The target is a RelE/ParE family toxin of a type II toxin-antitoxin system from Polaribacter.

Target sequence: MEVVWTEESKKSLNEIYKTIFEKSPQNALMVFNELILLGDSLKNTTLEYSKDLIINDEAVRVVSKWSYKVIYKKTVNTIFILDLFDSRQDLDKLFVFKKRS

Starting nanobody, numbered sequentially along the chain: DVQLVESGGGVVQPGGSLRLSCVASGYTSGIVMMGWYRQAPGKEREKVAHILKFGTKNYADSAKGRFTISRDESKNTVYLQMNSLRPEDTAAYYCRARDGDTGRSYWGQGTLVTVSS

Structure prediction before any mutation:
Amino acid sequence: MEVVWTEESKKSLNEIYKTIFEKSPQNALMVFNELILLGDSLKNTTLEYSKDLIINDEAVRVVSKWSYKVIYKKTVNTIFILDLFDSRQDLDKLFVFKKRS
Amino acid sequence: DVQLVESGGGVVQPGGSLRLSCVASGYTSGIVMMGWYRQAPGKEREKVAHILKFGTKNYADSAKGRFTISRDESKNTVYLQMNSLRPEDTAAYYCRARDGDTGRSYWGQGTLVTVSS
């Protein structure tokens, strides 16, 4: 089982990093690393993280760490990390995602 | 542990170019950041540039527009392309890698860059 980070997920992680970096470069790197570890851990069937709601018929799932949401899709051999966002800072995005499903 | 070996330093005239290389070996799968730092004689070590696992790059103000950091993931090698070199770029250049699993940083032994006419 392999983990693939989509271009959108990399872009979103970059934006999270940059937002934190303005106040704390050390915290930015720490959060960046923890979200990578969370996403990469999804290849293991024994996950420590809580399961969240399936958003659509494509078997899209969500896991959380702190206020961050990691949106992923599991296929037979691959976990795709589709997007990330901070739920406390983007309530309209969260609302839009729910309308789409 | 991770080992880092820098190369590509040398003497160049103002306006010239150099490309530094840093090859990482050992247990490299946990590396989340690699970067270049420099220390001129009598000065403190300062960040020049870094590149994160997914390609996010940061540059010091002194490097922006002239230096480019890049990575060849298949060779565990990070590059610093330095263009339009100036005498104030003269320094020892050090490679750094950070392991995300342990939080440890590893440093190379440095490569000397001298910019003089």
């Amino acid at each position: 089982m392999e983990v693939v980070w989509t271009e959108e997920s990399k872009k979103s992680l970059n934006e999270i990093y940059k937002t934190i970096f303005e106040k704390s470069p050390q915290n930015a790197l720490m959060v960046f690393n923890e979200l990578i570890l969370l996403g990469d851990s999804l290849k293991n069937t024994t996950l420590e993280y809580s399961k969240d709601l399936i958003i659509n018929d494509e078997a899209v799932r969500v896991v959380s760490k702190w206020s961050y949401k990691v949106i992923y899709k599991k296929t037979v051999n691959t976990i795709f990390i589709l997007d990330l966002f901070d739920s406390r800072q983007d309530l309209d995005k969260l609302f839009v995602f729910k309308k789409r499903s | 542990d991770v080992q880092l070996v820098e190369s590509g330093g040398g003497v160049v005239q103002p306006g010239g170019s150099l490309r530094l290389s840093c090859v990482a070996s050992g247990y490299t799968s946990g590396i989340v950041m690699m970067g270049w730092y420099r220390q001129a004689p009598g000065k403190e070590r300062e960040k020049v540039a870094h590149i994160l696992k997914f390609g996010t790059k940061n540059y010091a103000d002194s490097a922006k527009g002239r230096f480019t950091i890049s990575r060849d993931e298949s060779k565990n090698t990070v590059y610093l392309q330095m263009n339009s070199l100036r005498p104030e770029d003269t320094a020892a250049y050090y490679c750094r890698a950070r392991d995300g699993d342990t939080g440890r940083s590893y440093w190379g032994q440095g490569t000397l860059v001298t910019v003089s006419s």

All structures and binding effects described here are predictions from computed interfaces rather than measurements.

## G100F

Under G100F, the predicted affinity of the binder moves downward. G100, in CDR3, hydrogen bonds through its backbone to target N33, whereas the mutant cannot be placed reliably on the target. A rigid aromatic ring may be hard to accommodate beside that bond.

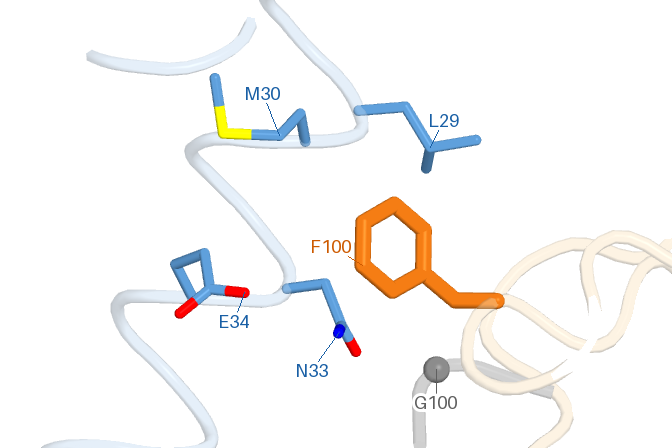
G100F near target N33 and E34, with the old residue in gray, the new one in orange and the target's residues in blue. In every panel, a dashed line is a polar contact in that particular model; some don't hold up in repeat predictions, and the text doesn't count them.

## N58Y

The verdict on N58Y is improved predicted binding. In CDR2, N58 only grazes target Y17 and F21, while tyrosine packs against F21. The larger ring probably reaches an aromatic surface that asparagine leaves uncovered. This mutant becomes the parent sequence.

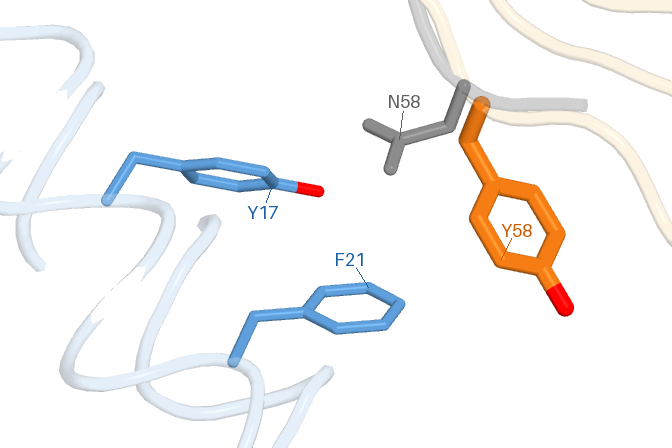
N58Y beside target Y17 and F21.

## V32S, K53A and F54V

When V32S, K53A and F54V are introduced into the parent sequence, predicted binding declines sharply. In the parent, V32 of CDR1 rests on target N33, K53 contacts target I36 and forms a salt bridge with D40, and F54 lies against target W5, K10, L13 and I36. No dependable complex emerges for the mutant. Shrinking all three side chains probably sacrifices both packing and charge pairing, though their shares cannot be separated.

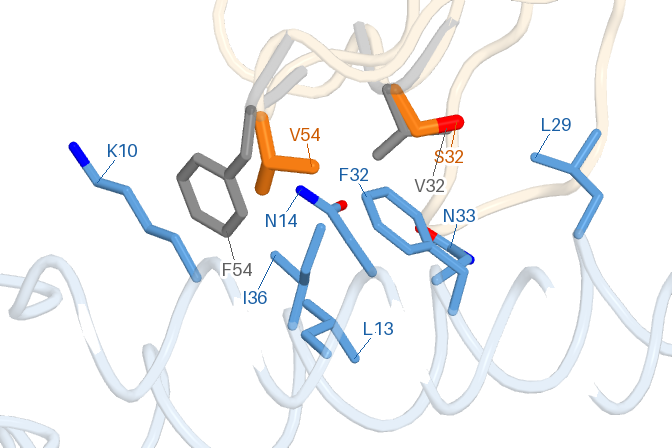
F54V and V32S overlaid on the parent's pose, with target K10, L13, N33 and I36.

## L52F and D101I

Together, L52F and D101I greatly weaken predicted binding. L52 of CDR2 sits against target Y17 and F32, while D101 of CDR3 merely brushes target L37. The mutant's placement is uncertain. Crowding at position 52 is plausible, but this pair does not isolate it.

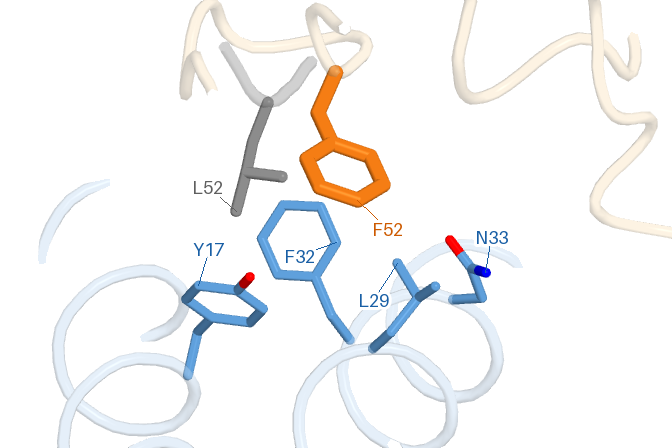
L52F beside target Y17 and F32.

## L52I and K53L

The expected effect of L52I with K53L on affinity is strongly detrimental, and the new contacts are unresolved. Isoleucine branches closer to the backbone than leucine and may fit target Y17 and F32 less well. Leucine at 53 is suitably nonpolar for target I36 but cannot pair with D40.

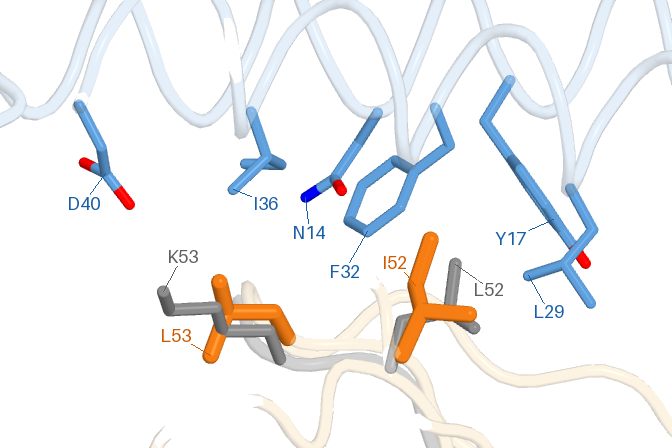
K53L and L52I with target Y17, F32, I36 and D40.

## L52N and K53F

The L52N and K53F replacements reduce predicted affinity for the target. They put a polar amide where leucine meets two target rings and remove the charge facing target D40. Without a trustworthy complex, it is unclear why the loss is milder than for the preceding pair.

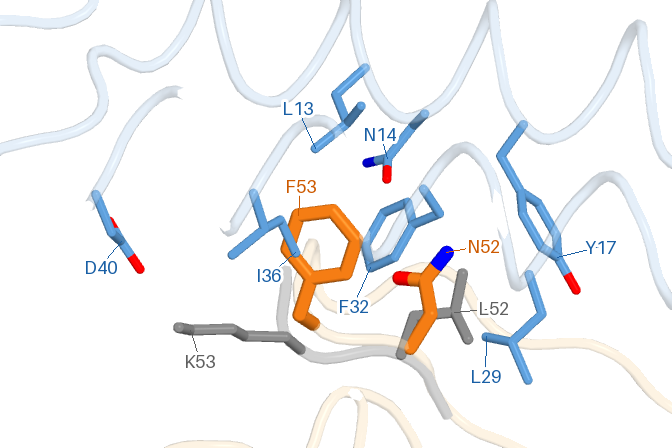
K53F and L52N overlaid on the parent's pose, with target Y17, F32, I36 and D40.

## G100D

Under G100D, computed affinity moves downward. The mutant has no well-defined binding mode, so the fate of the backbone bond to target N33 is unknown. A carboxylate may be poorly suited to the nearby nonpolar I36 and L37 and acidic D40 of the target.

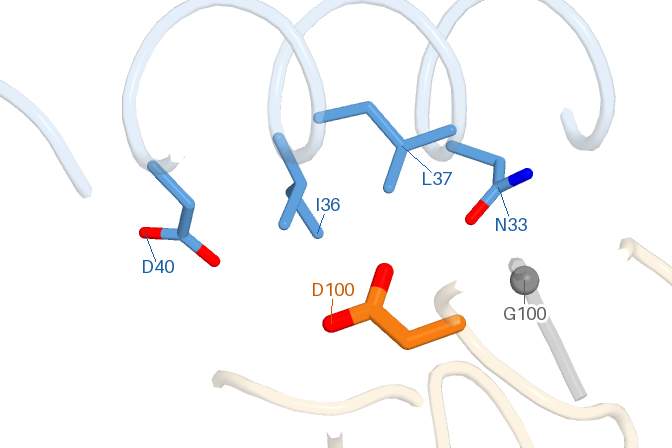
G100D near target N33, I36, L37 and D40.

## T56F

For T56F, the predicted verdict is improved binding. T56, in CDR2, hydrogen bonds to target N14, and phenylalanine packs against that residue instead. Covering this part of the helix with a broad ring appears to be worth more than the small polar contact. F56 joins Y58 in the parent sequence.

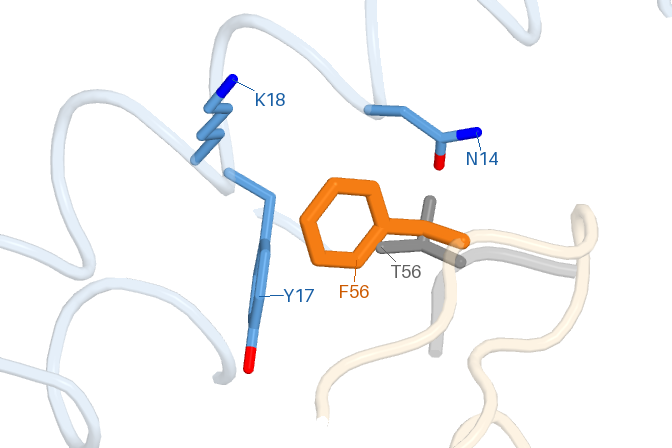
T56F beside target N14, Y17 and K18.

## L52F

When L52F alone enters the parent sequence, predicted binding declines steeply, with no reliable placement on the target. This replacement is therefore damaging even without D101I. Although target Y17 and F32 are aromatic, the space beside them seems to fit leucine better than another ring.

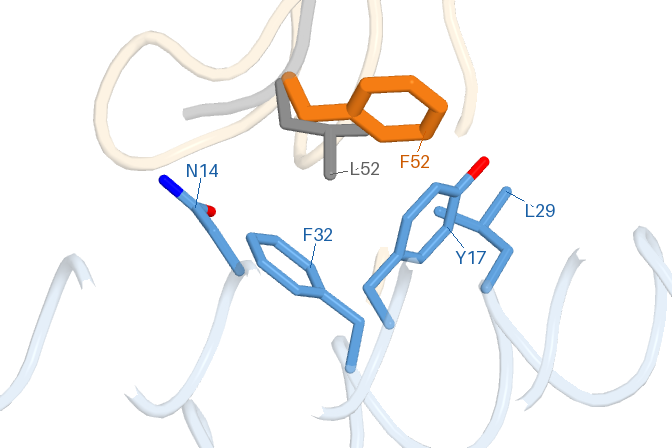
L52F overlaid on the parent's pose, with target Y17 and F32.

## L52A

L52A severely weakens modelled binding and leaves the complex undefined. Alanine is probably too short to reproduce leucine's packing with target Y17 and F32. Taken with L52F, this suggests a site that demands a particular size and shape as well as hydrophobicity.

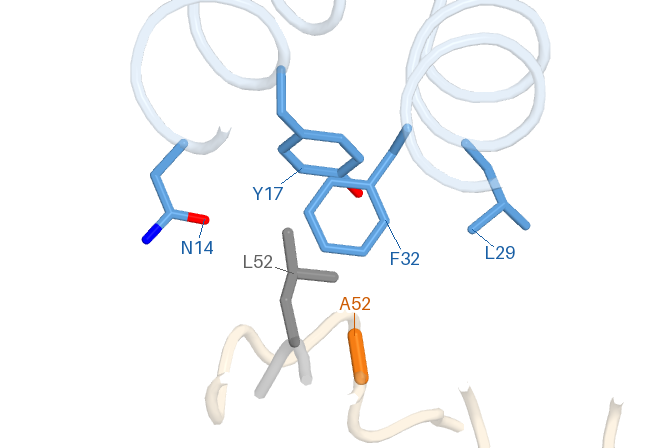
L52A with target Y17, L29 and F32.

## L52F and K53R

The expected effect of L52F with K53R is strongly detrimental, and the mutant's contacts cannot be assigned. Arginine retains a positive charge that could pair with target D40, but it does not rescue L52F. Since L52F alone causes a large loss, little can be inferred about arginine itself.

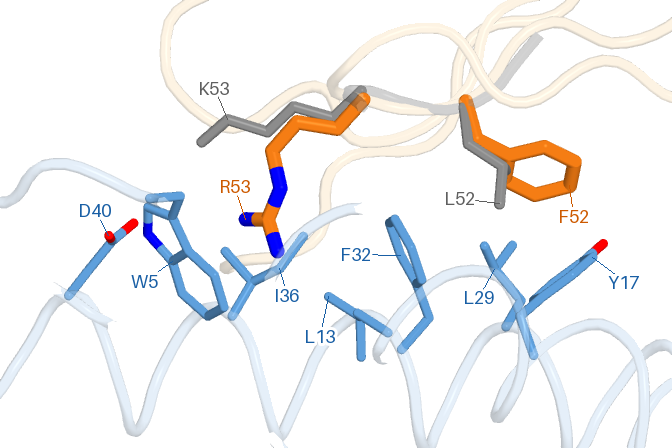
L52F and K53R overlaid on the parent's pose, with target Y17, F32, I36 and D40.

## V32I and D101T

The V32I and D101T replacements enhance predicted affinity. Binder V32 contacts target F32 and N33, whereas I32 contacts L29 and N33. T101, like the aspartate, only skims target L37. Elsewhere, F54 gains a backbone hydrogen bond to target N14, while K53 loses its packing with target I36 and R98 with target L29. A larger aliphatic group or the removal of a charge near a nonpolar surface could account for the gain. Both replacements are carried forward.

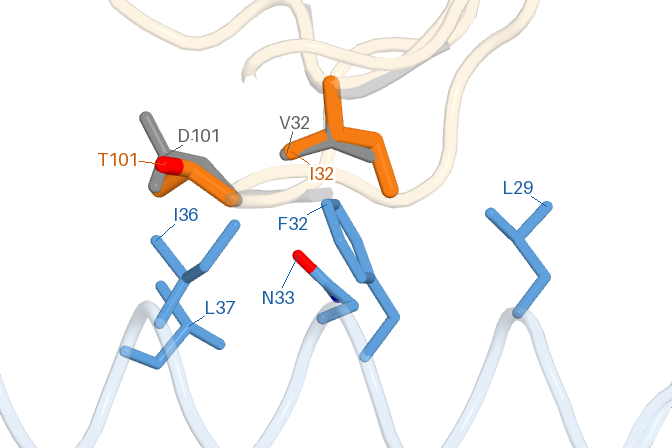
V32I and D101T with target L29, F32, N33 and L37.

## L52Q, K53Y and T101A

Under L52Q, K53Y and T101A, predicted affinity moves far downward, and no credible complex is obtained. In the parent, L52 meets target Y17 and F32, K53 also leans on F32, and T101 hardly reaches target L37. A polar glutamine against the aromatic patch is a likely liability, although the other replacements may contribute.

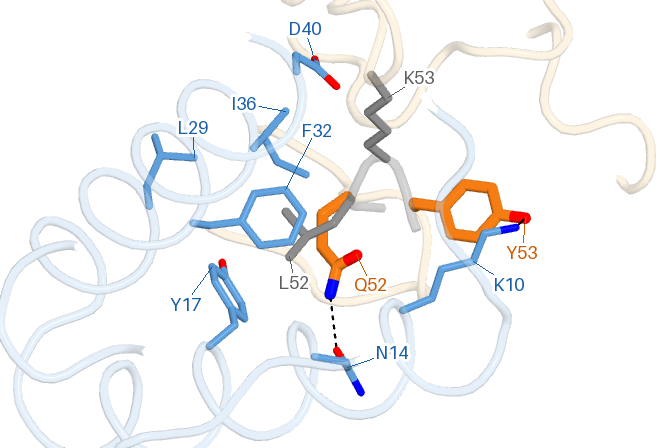
L52Q and K53Y with target Y17, F32, I36 and D40.

## T28S, G55N and G103R

The verdict on T28S, G55N and G103R is improved predicted binding. Position 28, in CDR1, makes no persistent contact before or after, and N55 lacks glycine's faint contact with target N14. In CDR3, R103 forms a salt bridge with target E34, where glycine had no stable partner. This charge pair is the likeliest explanation, though it is not tested alone.

Packing also shifts: binder I32 moves from target L29 to F32, H50 gains target F21, and K53 regains target I36. F54 loses both I36 and its backbone bond to target N14. All three replacements enter the parent sequence.

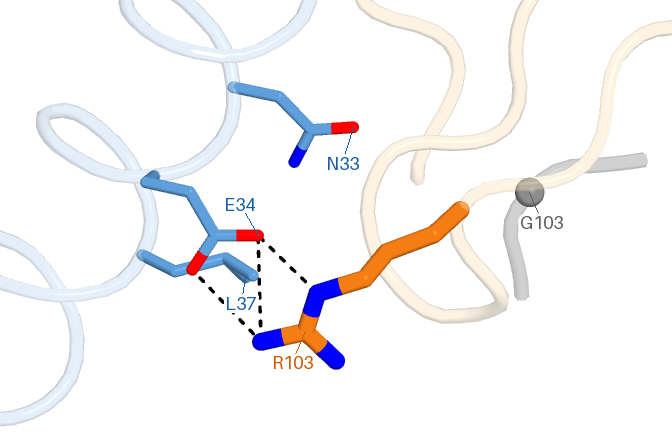
G103R near target N33, E34 and L37.

## M33Y, F54Y and G100W

When M33Y, F54Y and G100W are introduced, predicted binding declines sharply and the binder's position becomes uncertain. Each enlarges a contacting residue: M33 of CDR1 lies on target L29, F54 on target W5, K10 and L13, and G100 bonds to target N33. Crowding or burial of a new hydroxyl could be responsible, but no replacement can be singled out.

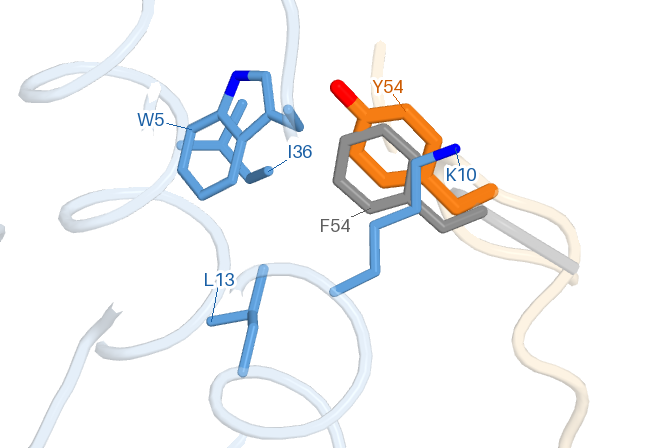
F54Y with target W5, K10, L13 and I36.

## F56L

F56L weakens predicted binding. Phenylalanine covers target K10 and N14, whereas leucine lies further along the helix, against N14, Y17 and K18. Binder F54 recovers its contacts with target N14 and I36, but Y58 loses the hydrogen bond to N14 and the packing with Y17 that it makes in this parent. The ring at 56 may thus help to position its neighbour, and F56 is retained.

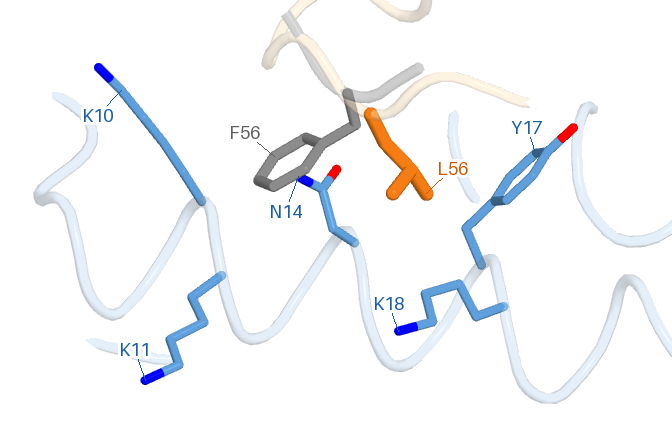
F56L with target K10, N14, Y17 and K18.

## G100L

Essentially no effect on affinity is expected from G100L. Leucine keeps the backbone bond to target N33 and adds packing with I36 and L37. Binder R98 gains packing with target N33, and R103 with target E34 and L37, but K53 loses its salt bridge to target D40. These changes may cancel. Position 100 evidently has room for some side chains, although the parent keeps its glycine.

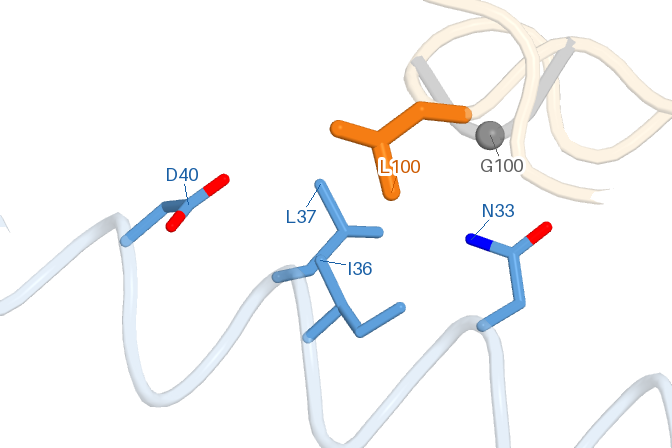
G100L near target N33, I36, L37 and D40.

## The resulting design and the target's preferences

The best design carries T28S, V32I, G55N, T56F, N58Y, D101T and G103R. It is predicted to bind far better than the starting nanobody, through a confidently modelled interface.

Final sequence: DVQLVESGGGVVQPGGSLRLSCVASGYSSGIIMMGWYRQAPGKEREKVAHILKFNFKYYADSAKGRFTISRDESKNTVYLQMNSLRPEDTAAYYCRARDGTTRRSYWGQGTLVTVSS

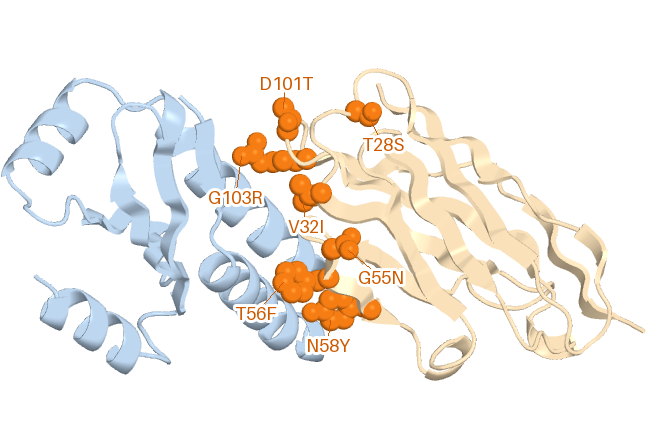
The whole final complex, with the target in pale blue, the binder in pale orange and side chains that differ from the start as orange spheres.

The predictions favor a binder whose CDR2 covers the target's helices with closely fitted nonpolar and aromatic side chains. Leucine is preferred at 52, against target Y17 and F32, and every mutant that replaces it fares worse. Rings at 56 and 58 each help in isolation, and in the final design F56 lies on target K10 and N14 while Y58 engages N14 and Y17. Binder F54 covers target W5, K10 and L13, and H50 hydrogen bonds to target Y17 and contacts F21.

Around this core, the favored design places nonpolar I32 and M33 against target L29, F32 and N33, and positive side chains at 53 and 103 opposite target D40 and E34, although these preferences rest on combined replacements. Binder R98 and the backbone at 100 hydrogen bond to target N33, with glycine or leucine acceptable at 100. The predictions disfavor phenylalanine or aspartate there, leucine in place of the ring at 56 and, above all, enlarging or truncating L52.